# Mutating a minibinder against a BRCT domain-containing protein

The target is a bacterial BRCT domain-containing protein: MRYFLKTERGQPARELDEATGQQILHRGRHEGRRVVELFVLHPDGRIDRYQERARRKLGSNAIVSRTWLVETYHPERPGHWSDDRYVPSPEEALAETEPAPEAVVLVLLGAEEDDEPVLAQLAALQAQRS

The starting design is an 80-residue minibinder: LSYLERREARRAREKHPGLYNEMMSLLNEKRAEFIARGLGKKIEEIEDYIDEALLNYVMGDLSEEEAVSEVRKKVEKALA

The predicted pose of the binder on its target:
């Protein structure tokens, strides 16, 4: 599995070695910054986006844990992102699915980012391997 | 509820209309009483609470039965 890291707005994600990518997913942070979003590019070209969401106690603003919203990219649909589900963590979700060795994981640290540059980079990676 | 949570709740209602309608029926059975007592703000609060319960259900924090029970308690407490 190939790992990419995006730390700066306007810069392409850089490839990591697999061990570093696995540690970032396991720890949920890198160099003092939290992982708040990631993308998975599957071998067949499907793209899943994982975004952290706070889990609030019912009837309260108190956060009791965090979960992850997962959506699949459908460029032909309004809003492009659908088929939503919730998972406890990206690491656990990927472990349960026995991820394909050709999958690409792109990790974003902390900053809000426009998805379009990330989707463009993932599309280029998909074209290189197909 | 935030903008993102309202969007997620709308999607959850579309995916789980049976549960949503069951929780809403608990409020709707008492809606006329809320209105007659001037408790319109309580109606709005319970509608938001139903969305919160639904979100907790889809996130795996509540079972279907727990979500219904929490809404029933909320309605009863609001009329106490």
């Amino acid at each position: 599995m190939r790992y990419f890291l995006k730390t700066e707005r306007g810069q392409p994600a850089r490839e990591l070695d697999e061990a570093t990518g696995q540690q970032i997913l396991h720890r949920g942070r890198h160099e003092g910054r939290r992982v708040v979003e990631l993308f998975v590019l599957h071998p067949d070209g499907r793209i899943d986006r994982y975004q952290e969401r706070a889990r609030r106690k019912l009837g309260s603003n108190a956060i009791v844990s965090r979960t992850w919203l997962v959506e699949t990219y459908h460029p032909e649909r309004p809003g492009h992102w659908s088929d939503d589900r919730y998972v406890p963590s990206p690491e656990e979700a990927l472990a349960e699915t026995e991820p394909a060795p050709e999958a690409v994981v792109l990790v974003l640290l902390g900053a809000e980012e426009d998805d379009e540059p990330v989707l463009a980079q993932l599309a280029a990676l998909q074209a290189q391997r197909s | 509820l935030s903008y993102l949570e309202r969007r997620e709740a709308r999607r959850a209602r579309e995916k789980h209309p049976g549960l949503y309608n069951e929780m809403m029926s608990l409020l709707n059975e008492k809606r006329a009483e809320f209105i007659a007592r001037g408790l319109g703000k309580k109606i709005e609060e319970i509608e938001d609470y139903i969305d919160e319960a639904l979100l907790n259900y889809v996130m795996g924090d509540l079972s279907e039965e727990e979500a219904v029970s929490e809404v029933r308690k909320k309605v009863e407490k609001a009329l106490a």

All structures and effects described here are computed by a prediction model, not measured, and may not reflect real binding.

1. What is the net effect on binding when the starting design, our first reference, acquires p.Glu8Gln + p.Tyr49Met + p.Leu62Lys? Prediction: a net loss. The model cannot place this variant reliably on the target. In the reference, Glu8 of helix 1 forms a salt bridge with target Arg53, rests on target Leu69 and hydrogen-bonds to target Tyr86. Glutamine keeps the shape but lacks the charge. Methionine also removes the ring lying against target Leu58, so several explanations are possible.

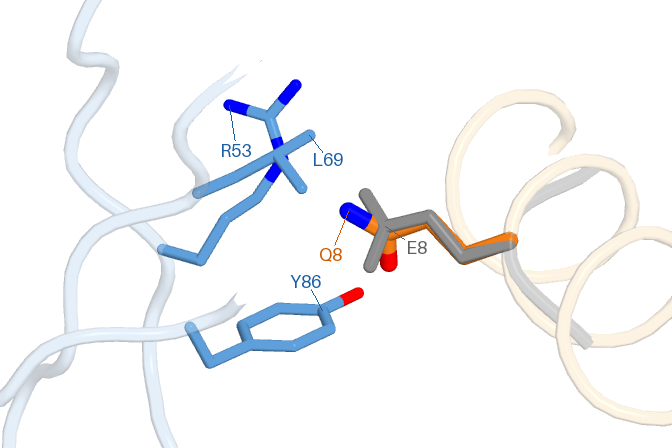
The p.Glu8Gln variant overlaid on the reference pose near target Arg53, Leu69 and Tyr86, with the old side chain gray, the new one orange and target residues blue. Throughout, dashed lines are the polar contacts of just the one model drawn; the text counts only contacts that most of the models share.

2. Is the design a worse binder than the reference after p.Glu8Lys + p.Lys15Arg + p.Ala53Leu? Prediction: yes, it binds worse. Its position on the target is uncertain. Lysine at binder position 8 would face target Arg53 with a like charge. The other mutations alter the binder's salt bridge to target Asp84 and enlarge a small residue touching target Leu58.

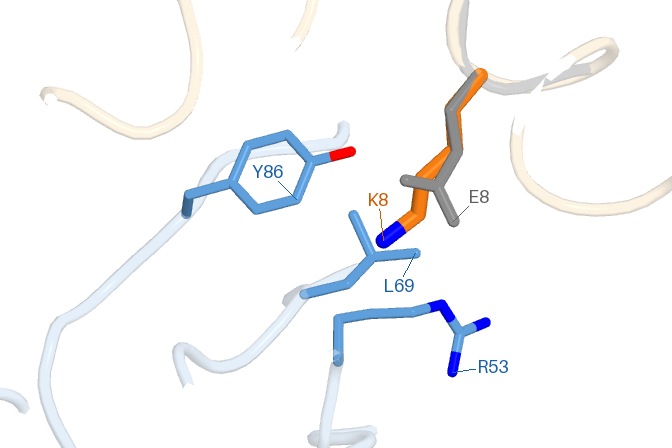
The p.Glu8Lys variant overlaid on the reference pose, with target Arg53, Leu69 and Tyr86.

3. Would the p.Leu1Gln + p.Asn56Gln + p.Asp61Ile variant be preferred over the reference for engaging the target? Prediction: yes, it binds far better. Binder Asn56 only grazed the target, whereas the longer Gln56 in helix 3 hydrogen-bonds to the backbone of target Arg56 and Leu58. In the binder's loop, Ile61 gives up a salt bridge to target Arg55 but nestles against target Arg55, Lys57 and Ser65, plausibly using the greasy stems of the basic residues. Binder Glu52 now pairs with target Arg55, while the binder loses contacts with target Gly59 and a salt bridge to target Arg56. Gln1 has no lasting contact. The three mutations carry forward together in the new reference.

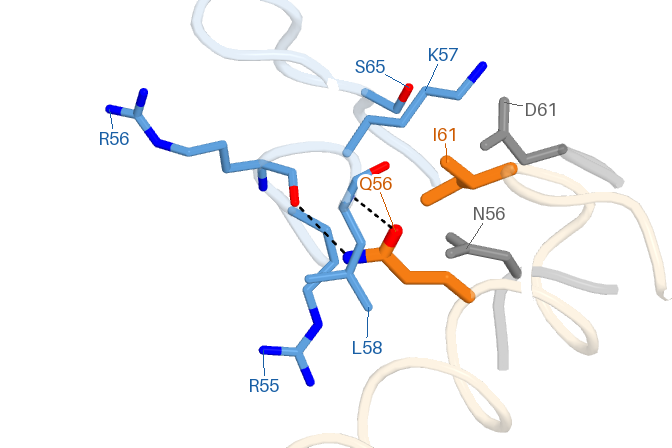
The p.Asn56Gln and p.Asp61Ile mutations with target Arg55, Arg56, Lys57, Leu58 and Ser65.

4. Does the p.Leu27Phe + p.Tyr49Phe + p.Tyr57Phe variant bind the target more tightly than the reference does? Prediction: yes, more tightly. Binder Phe49 in helix 3 lies against target Leu58 just as tyrosine did, and positions 27 and 57 have no consistent target contact before or after. The contacts do not explain the gain. This variant becomes the reference.

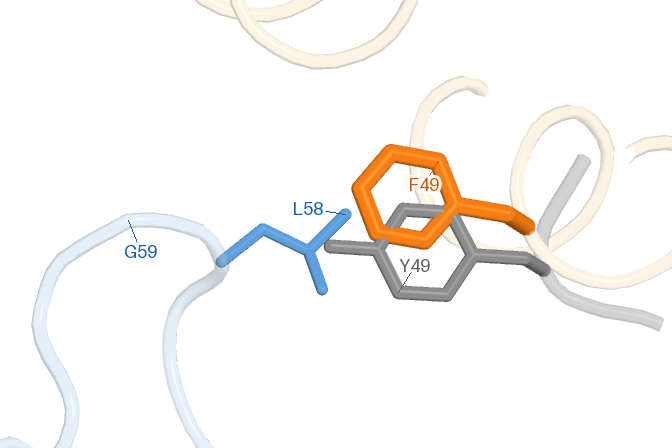
The p.Tyr49Phe mutation with target Leu58 and Gly59.

5. How does binding change overall with p.Phe49Trp + p.Glu66Gln + p.Glu70Asp? Prediction: a large net loss. No dependable binding arrangement emerges. Binder Phe49 and Glu70, the latter in helix 4, both leaned on target Leu58. Tryptophan may be too bulky there and aspartate too short, while position 66 loses a negative charge near target Lys57.

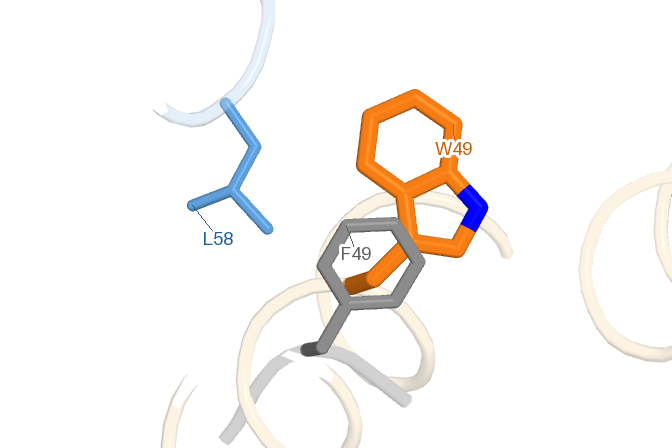
The p.Phe49Trp mutation beside target Leu58.

6. Does p.Glu5Asp + p.Glu8Gly + p.Arg11His leave a worse binder than the reference? Prediction: yes, far worse. The model is unsure where it docks. All three helix 1 residues made salt bridges: Glu5 to target Arg55, Glu8 to target Arg53, and Arg11 to target Glu71 and Asp84. Aspartate shortens the reach, glycine removes the side chain and can loosen a helix, and histidine is shorter than arginine and mostly neutral.

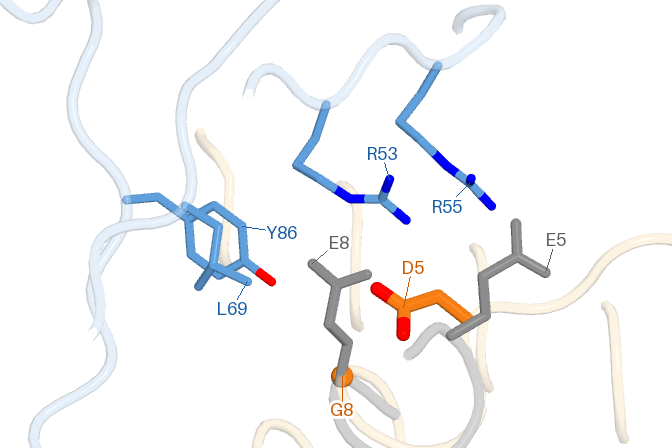
The p.Glu5Asp and p.Glu8Gly mutations overlaid on the reference pose, with target Arg53, Arg55, Leu69 and Tyr86.

7. Would p.Ile61Asp + p.Leu62Val + p.Glu70Tyr be preferred over the reference? Prediction: no, the reference binds far better. The variant has no well-defined placement. Binder Ile61 and Leu62 together covered target Arg55, Lys57, Leu58 and Ser65, and restoring aspartate while shortening the leucine probably thins that nonpolar cover. Tyrosine also puts a large ring where binder Glu70 met target Leu58.

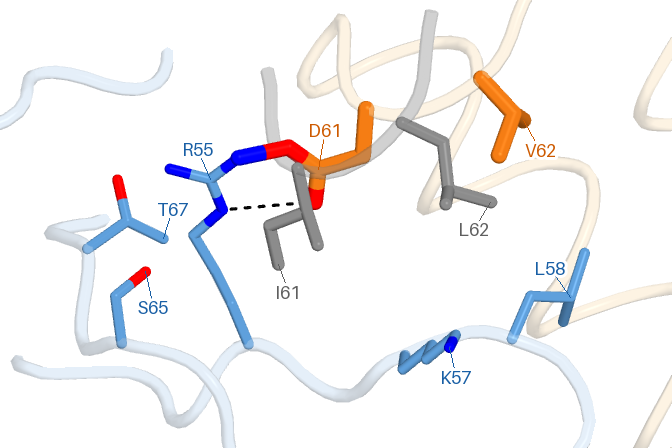
The p.Ile61Asp and p.Leu62Val mutations with target Arg55, Lys57, Leu58, Ser65 and Thr67.

8. Does p.Arg7Val + p.Glu52Gln + p.Leu62Glu give tighter binding than the reference? Prediction: no, much weaker binding. The modelled complex is unreliable. Valine cannot reproduce the salt bridge from binder Arg7 to target Glu71, nor glutamine the one from binder Glu52 to target Arg55. Position 62 also gains a charge where leucine lay against target Lys57 and Leu58.

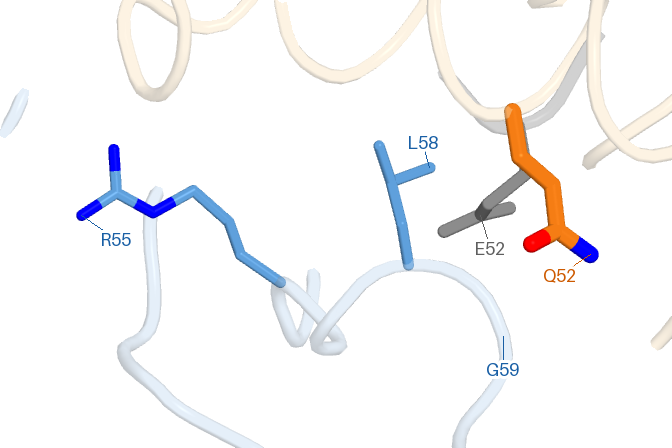
The p.Glu52Gln mutation with target Arg55, Leu58 and Gly59.

9. What is the net effect of p.Leu4Glu + p.Glu5Trp + p.Gly18Glu + p.Val75Ile on binding? Prediction: a net gain. Binder Leu4 rested on target Arg53, which Glu4 only brushes, and Trp5 trades a salt bridge with target Arg55 for a glancing touch. Positions 18 and 75 make no regular target contact. These contacts do not account for the gain, though replacing Gly18 might steady helix 2. All four mutations enter the reference.

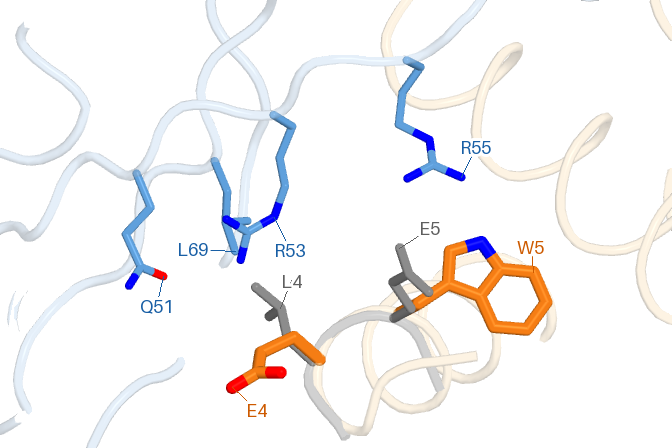
The p.Leu4Glu and p.Glu5Trp mutations with target Gln51, Arg53, Arg55 and Leu69.

10. Is the binder worse than the reference after p.Arg7Met + p.Glu8Leu + p.Ile61His + p.Leu62Phe? Prediction: yes, it binds far worse. The model settles on no clear docking position. Nonpolar residues at binder positions 7 and 8 cannot form the salt bridges to target Glu71 and Arg53, or the hydrogen bond to target Tyr86. Rings also replace both aliphatic loop residues that fitted around target Lys57.

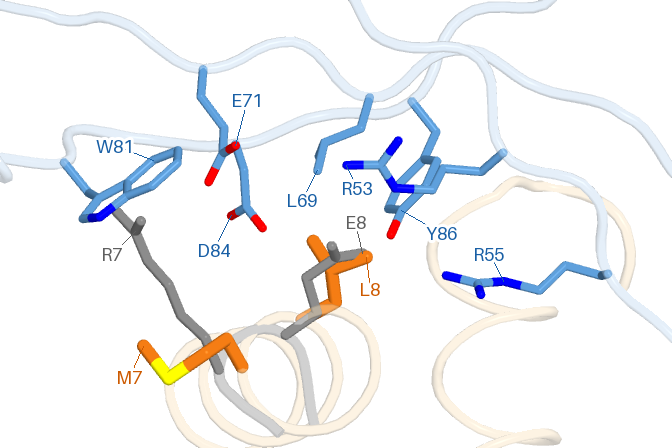
The p.Glu8Leu and p.Arg7Met mutations with target Arg53, Arg55, Leu69, Glu71, Trp81, Asp84 and Tyr86.

11. Would p.Glu4Tyr + p.Arg7His + p.Phe49Tyr + p.Glu52Pro engage the target better than the reference? Prediction: no, the reference binds much better. How the variant sits is unresolved. Proline removes the acid that paired with target Arg55 and may kink the binder's helix 3. Histidine is probably a poor substitute for binder Arg7 opposite target Glu71. Tyrosine at 49 was compatible with docking earlier, making it a less likely main cause.

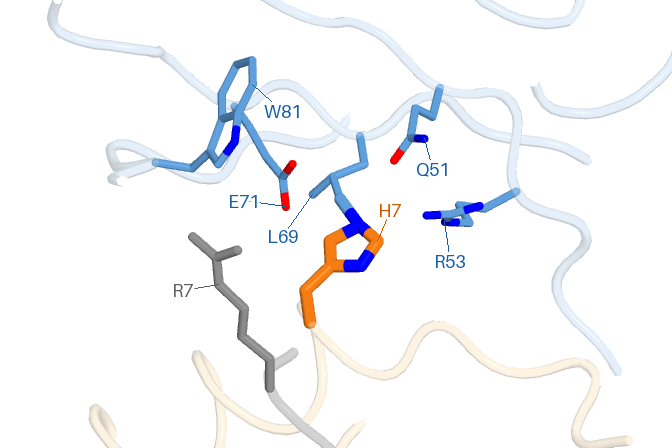
The p.Arg7His mutation with target Gln51, Arg53, Leu69, Glu71 and Trp81.

12. Does the p.Arg7Tyr + p.Ala53Glu + p.Glu66Asn + p.Glu70Asp variant bind more tightly than the reference? Prediction: no, far less tightly. Its placement cannot be trusted. Tyrosine offers no positive charge to target Glu71, and the binder's new Glu53 brings a charge close to the nonpolar target Leu58. Binder Glu70 both touched that leucine and hydrogen-bonded to the backbone of target Gly59, which aspartate may not reach.

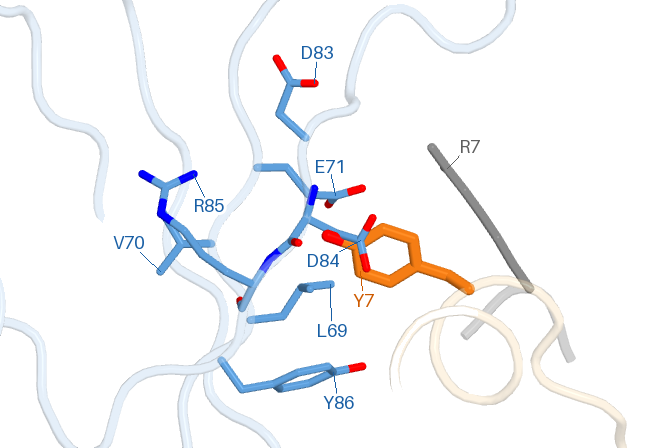
The p.Arg7Tyr variant overlaid on the reference pose, with target Leu69, Val70, Glu71, Asp83, Asp84, Arg85 and Tyr86.

13. What happens to binding overall with p.Glu52Ala + p.Leu55Phe + p.Leu62Phe? Prediction: a large net loss. The model finds no convincing complex. Alanine lacks the charge and length that let binder Glu52 engage target Arg55 and Leu58. The two phenylalanines could crowd the interface, one near target Tyr86 and the other at target Lys57 and Leu58.

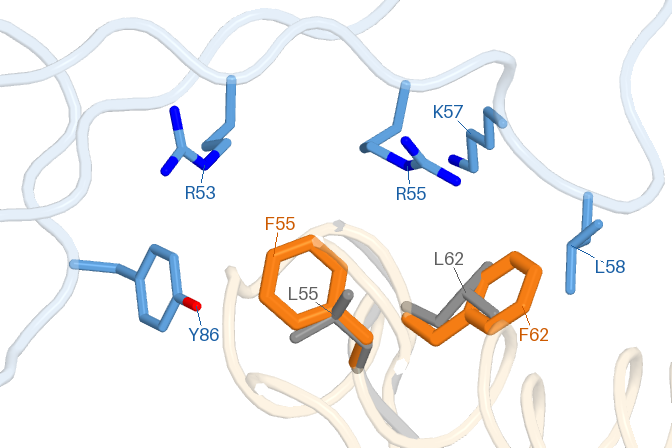
The p.Leu62Phe and p.Leu55Phe mutations overlaid on the reference pose, with target Arg53, Arg55, Lys57, Leu58 and Tyr86.

14. Does p.Arg11Tyr + p.Lys15Tyr + p.Glu70Tyr make a worse binder than the reference? Prediction: yes, a far worse one. Its orientation is in doubt. Binder Arg11 and Lys15 both formed salt bridges with target Asp84, and Arg11 also reached target Glu71 and the backbone of target Trp81. Tyrosine can hydrogen-bond but cannot balance those acids. The binder's Glu70 contact with target Gly59 is also at risk.

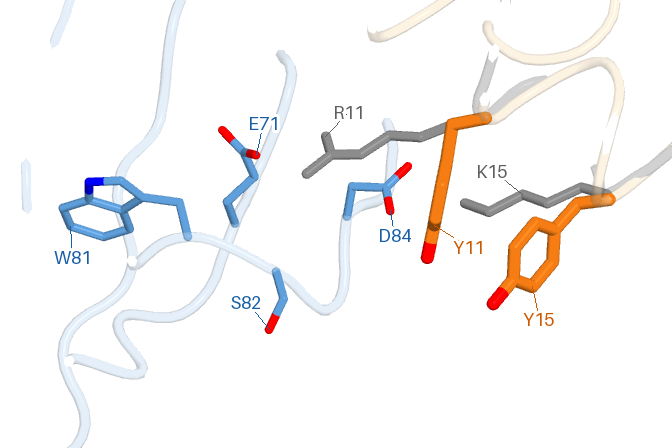
The p.Arg11Tyr and p.Lys15Tyr mutations overlaid on the reference pose, with target Glu71, Trp81, Ser82 and Asp84.

15. Would p.Glu4Gln + p.Lys15Arg + p.Gln56Gly + p.Glu66Lys be favored over the reference? Prediction: no, the reference binds far better. The variant cannot be positioned with confidence. Glycine deletes the binder side chain that hydrogen-bonded to the backbone of target Arg56 and Leu58, and binder Lys66 puts a like charge near target Lys57. Arginine at 15 keeps the charge facing target Asp84, but its own effect cannot be separated out.

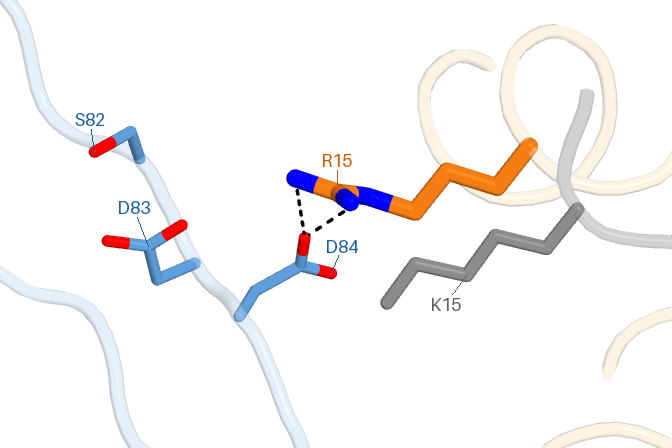
The p.Lys15Arg mutation with target Ser82, Asp83 and Asp84.

16. Is binding tighter than the reference's with p.Arg7Tyr + p.Glu52Arg + p.Met59Arg + p.Glu70Arg? Prediction: no, it is far weaker. No reliable docking results. Binder Met59 in helix 3 nestled among target Arg53, Arg55, Thr67 and Tyr86. Arginines at binder positions 52 and 59 would probably be repelled by this already positive patch, while tyrosine at 7 gives up the pairing with target Glu71.

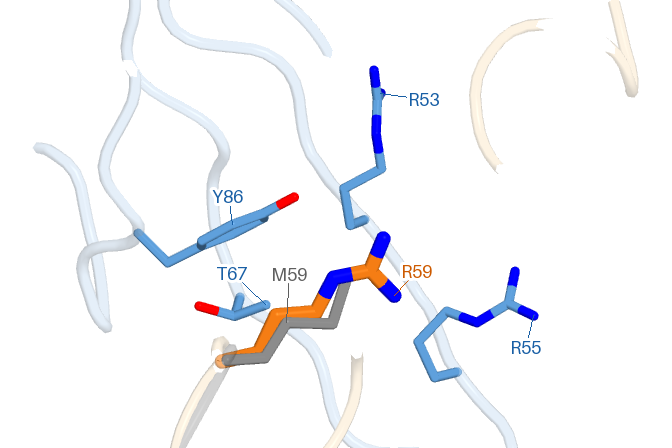
The p.Met59Arg variant overlaid on the reference pose, with target Arg53, Arg55, Thr67 and Tyr86.

17. What is the net effect of p.Arg7Lys + p.Glu8Tyr + p.Phe49Leu + p.Ile61Val? Prediction: a large loss in binding. The complex is again poorly defined. Lysine keeps the charge at binder position 7, but tyrosine at 8 cannot make the salt bridge to target Arg53. Leucine and valine offer less surface to target Leu58 and the patch around target Lys57, respectively, so small losses may add up too.

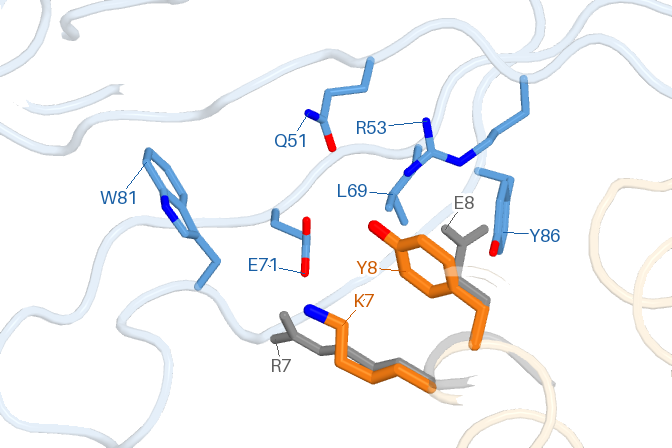
The p.Glu8Tyr and p.Arg7Lys mutations overlaid on the reference pose, with target Gln51, Arg53, Leu69, Glu71, Trp81 and Tyr86.

18. Is the design a worse binder than the reference after p.Trp5Glu + p.Arg10Glu + p.Phe34Leu + p.Phe49Tyr? Prediction: yes, it binds worse. Binder position 5 still only skims target Arg55, Tyr49 keeps the contact with target Leu58, and positions 10 and 34 have no persistent target contact. Binder Arg11 loses its hydrogen bond to the backbone of target Trp81, but the contacts do not reveal which mutation is responsible.

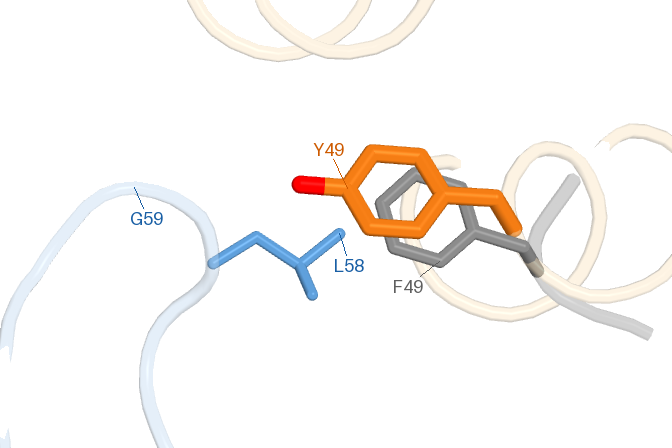
The p.Phe49Tyr mutation with target Leu58 and Gly59.

The best design overall comes from trial 9 and also carries the mutations of trials 3 and 4. It is predicted to bind far better than the start, with a confidently modelled interface.

Its sequence is: QSYEWRREARRAREKHPELYNEMMSLFNEKRAEFIARGLGKKIEEIEDFIDEALLQFVMGILSEEEAVSEVRKKIEKALA

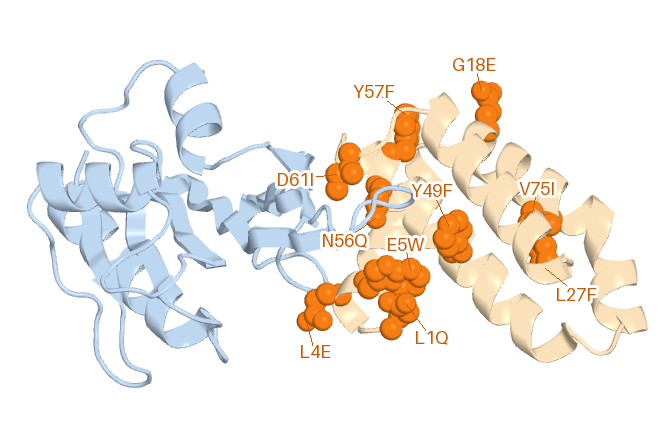
The final complex, with the target pale blue, the binder pale orange and side chains that differ from the start shown as orange spheres.

What does this target want from a binder? Along helix 1, the predictions favor matched charges: Arg7, Arg11 and Lys15 facing target Glu71 and Asp84, and Glu8 facing target Arg53 and Tyr86. Every variant that replaced Glu8 fared worse, though always alongside other mutations.

Around target Arg55 to Gly59, they favor long polar side chains: Glu52 for a salt bridge, and Gln56 and Glu70 for hydrogen bonds to the target backbone. Nonpolar binder residues complete the fit, with Phe49 on target Leu58, Val58 and Met59 against target Tyr86, and Ile61 and Leu62 around target Lys57.

The predictions argue against neutralizing or reversing the paired charges, putting positive residues opposite the target's arginines, placing glycine or proline at helical contact positions, and resizing the binder's 61–62 loop residues. Since no mutation was tried alone, these preferences are inferences from combinations.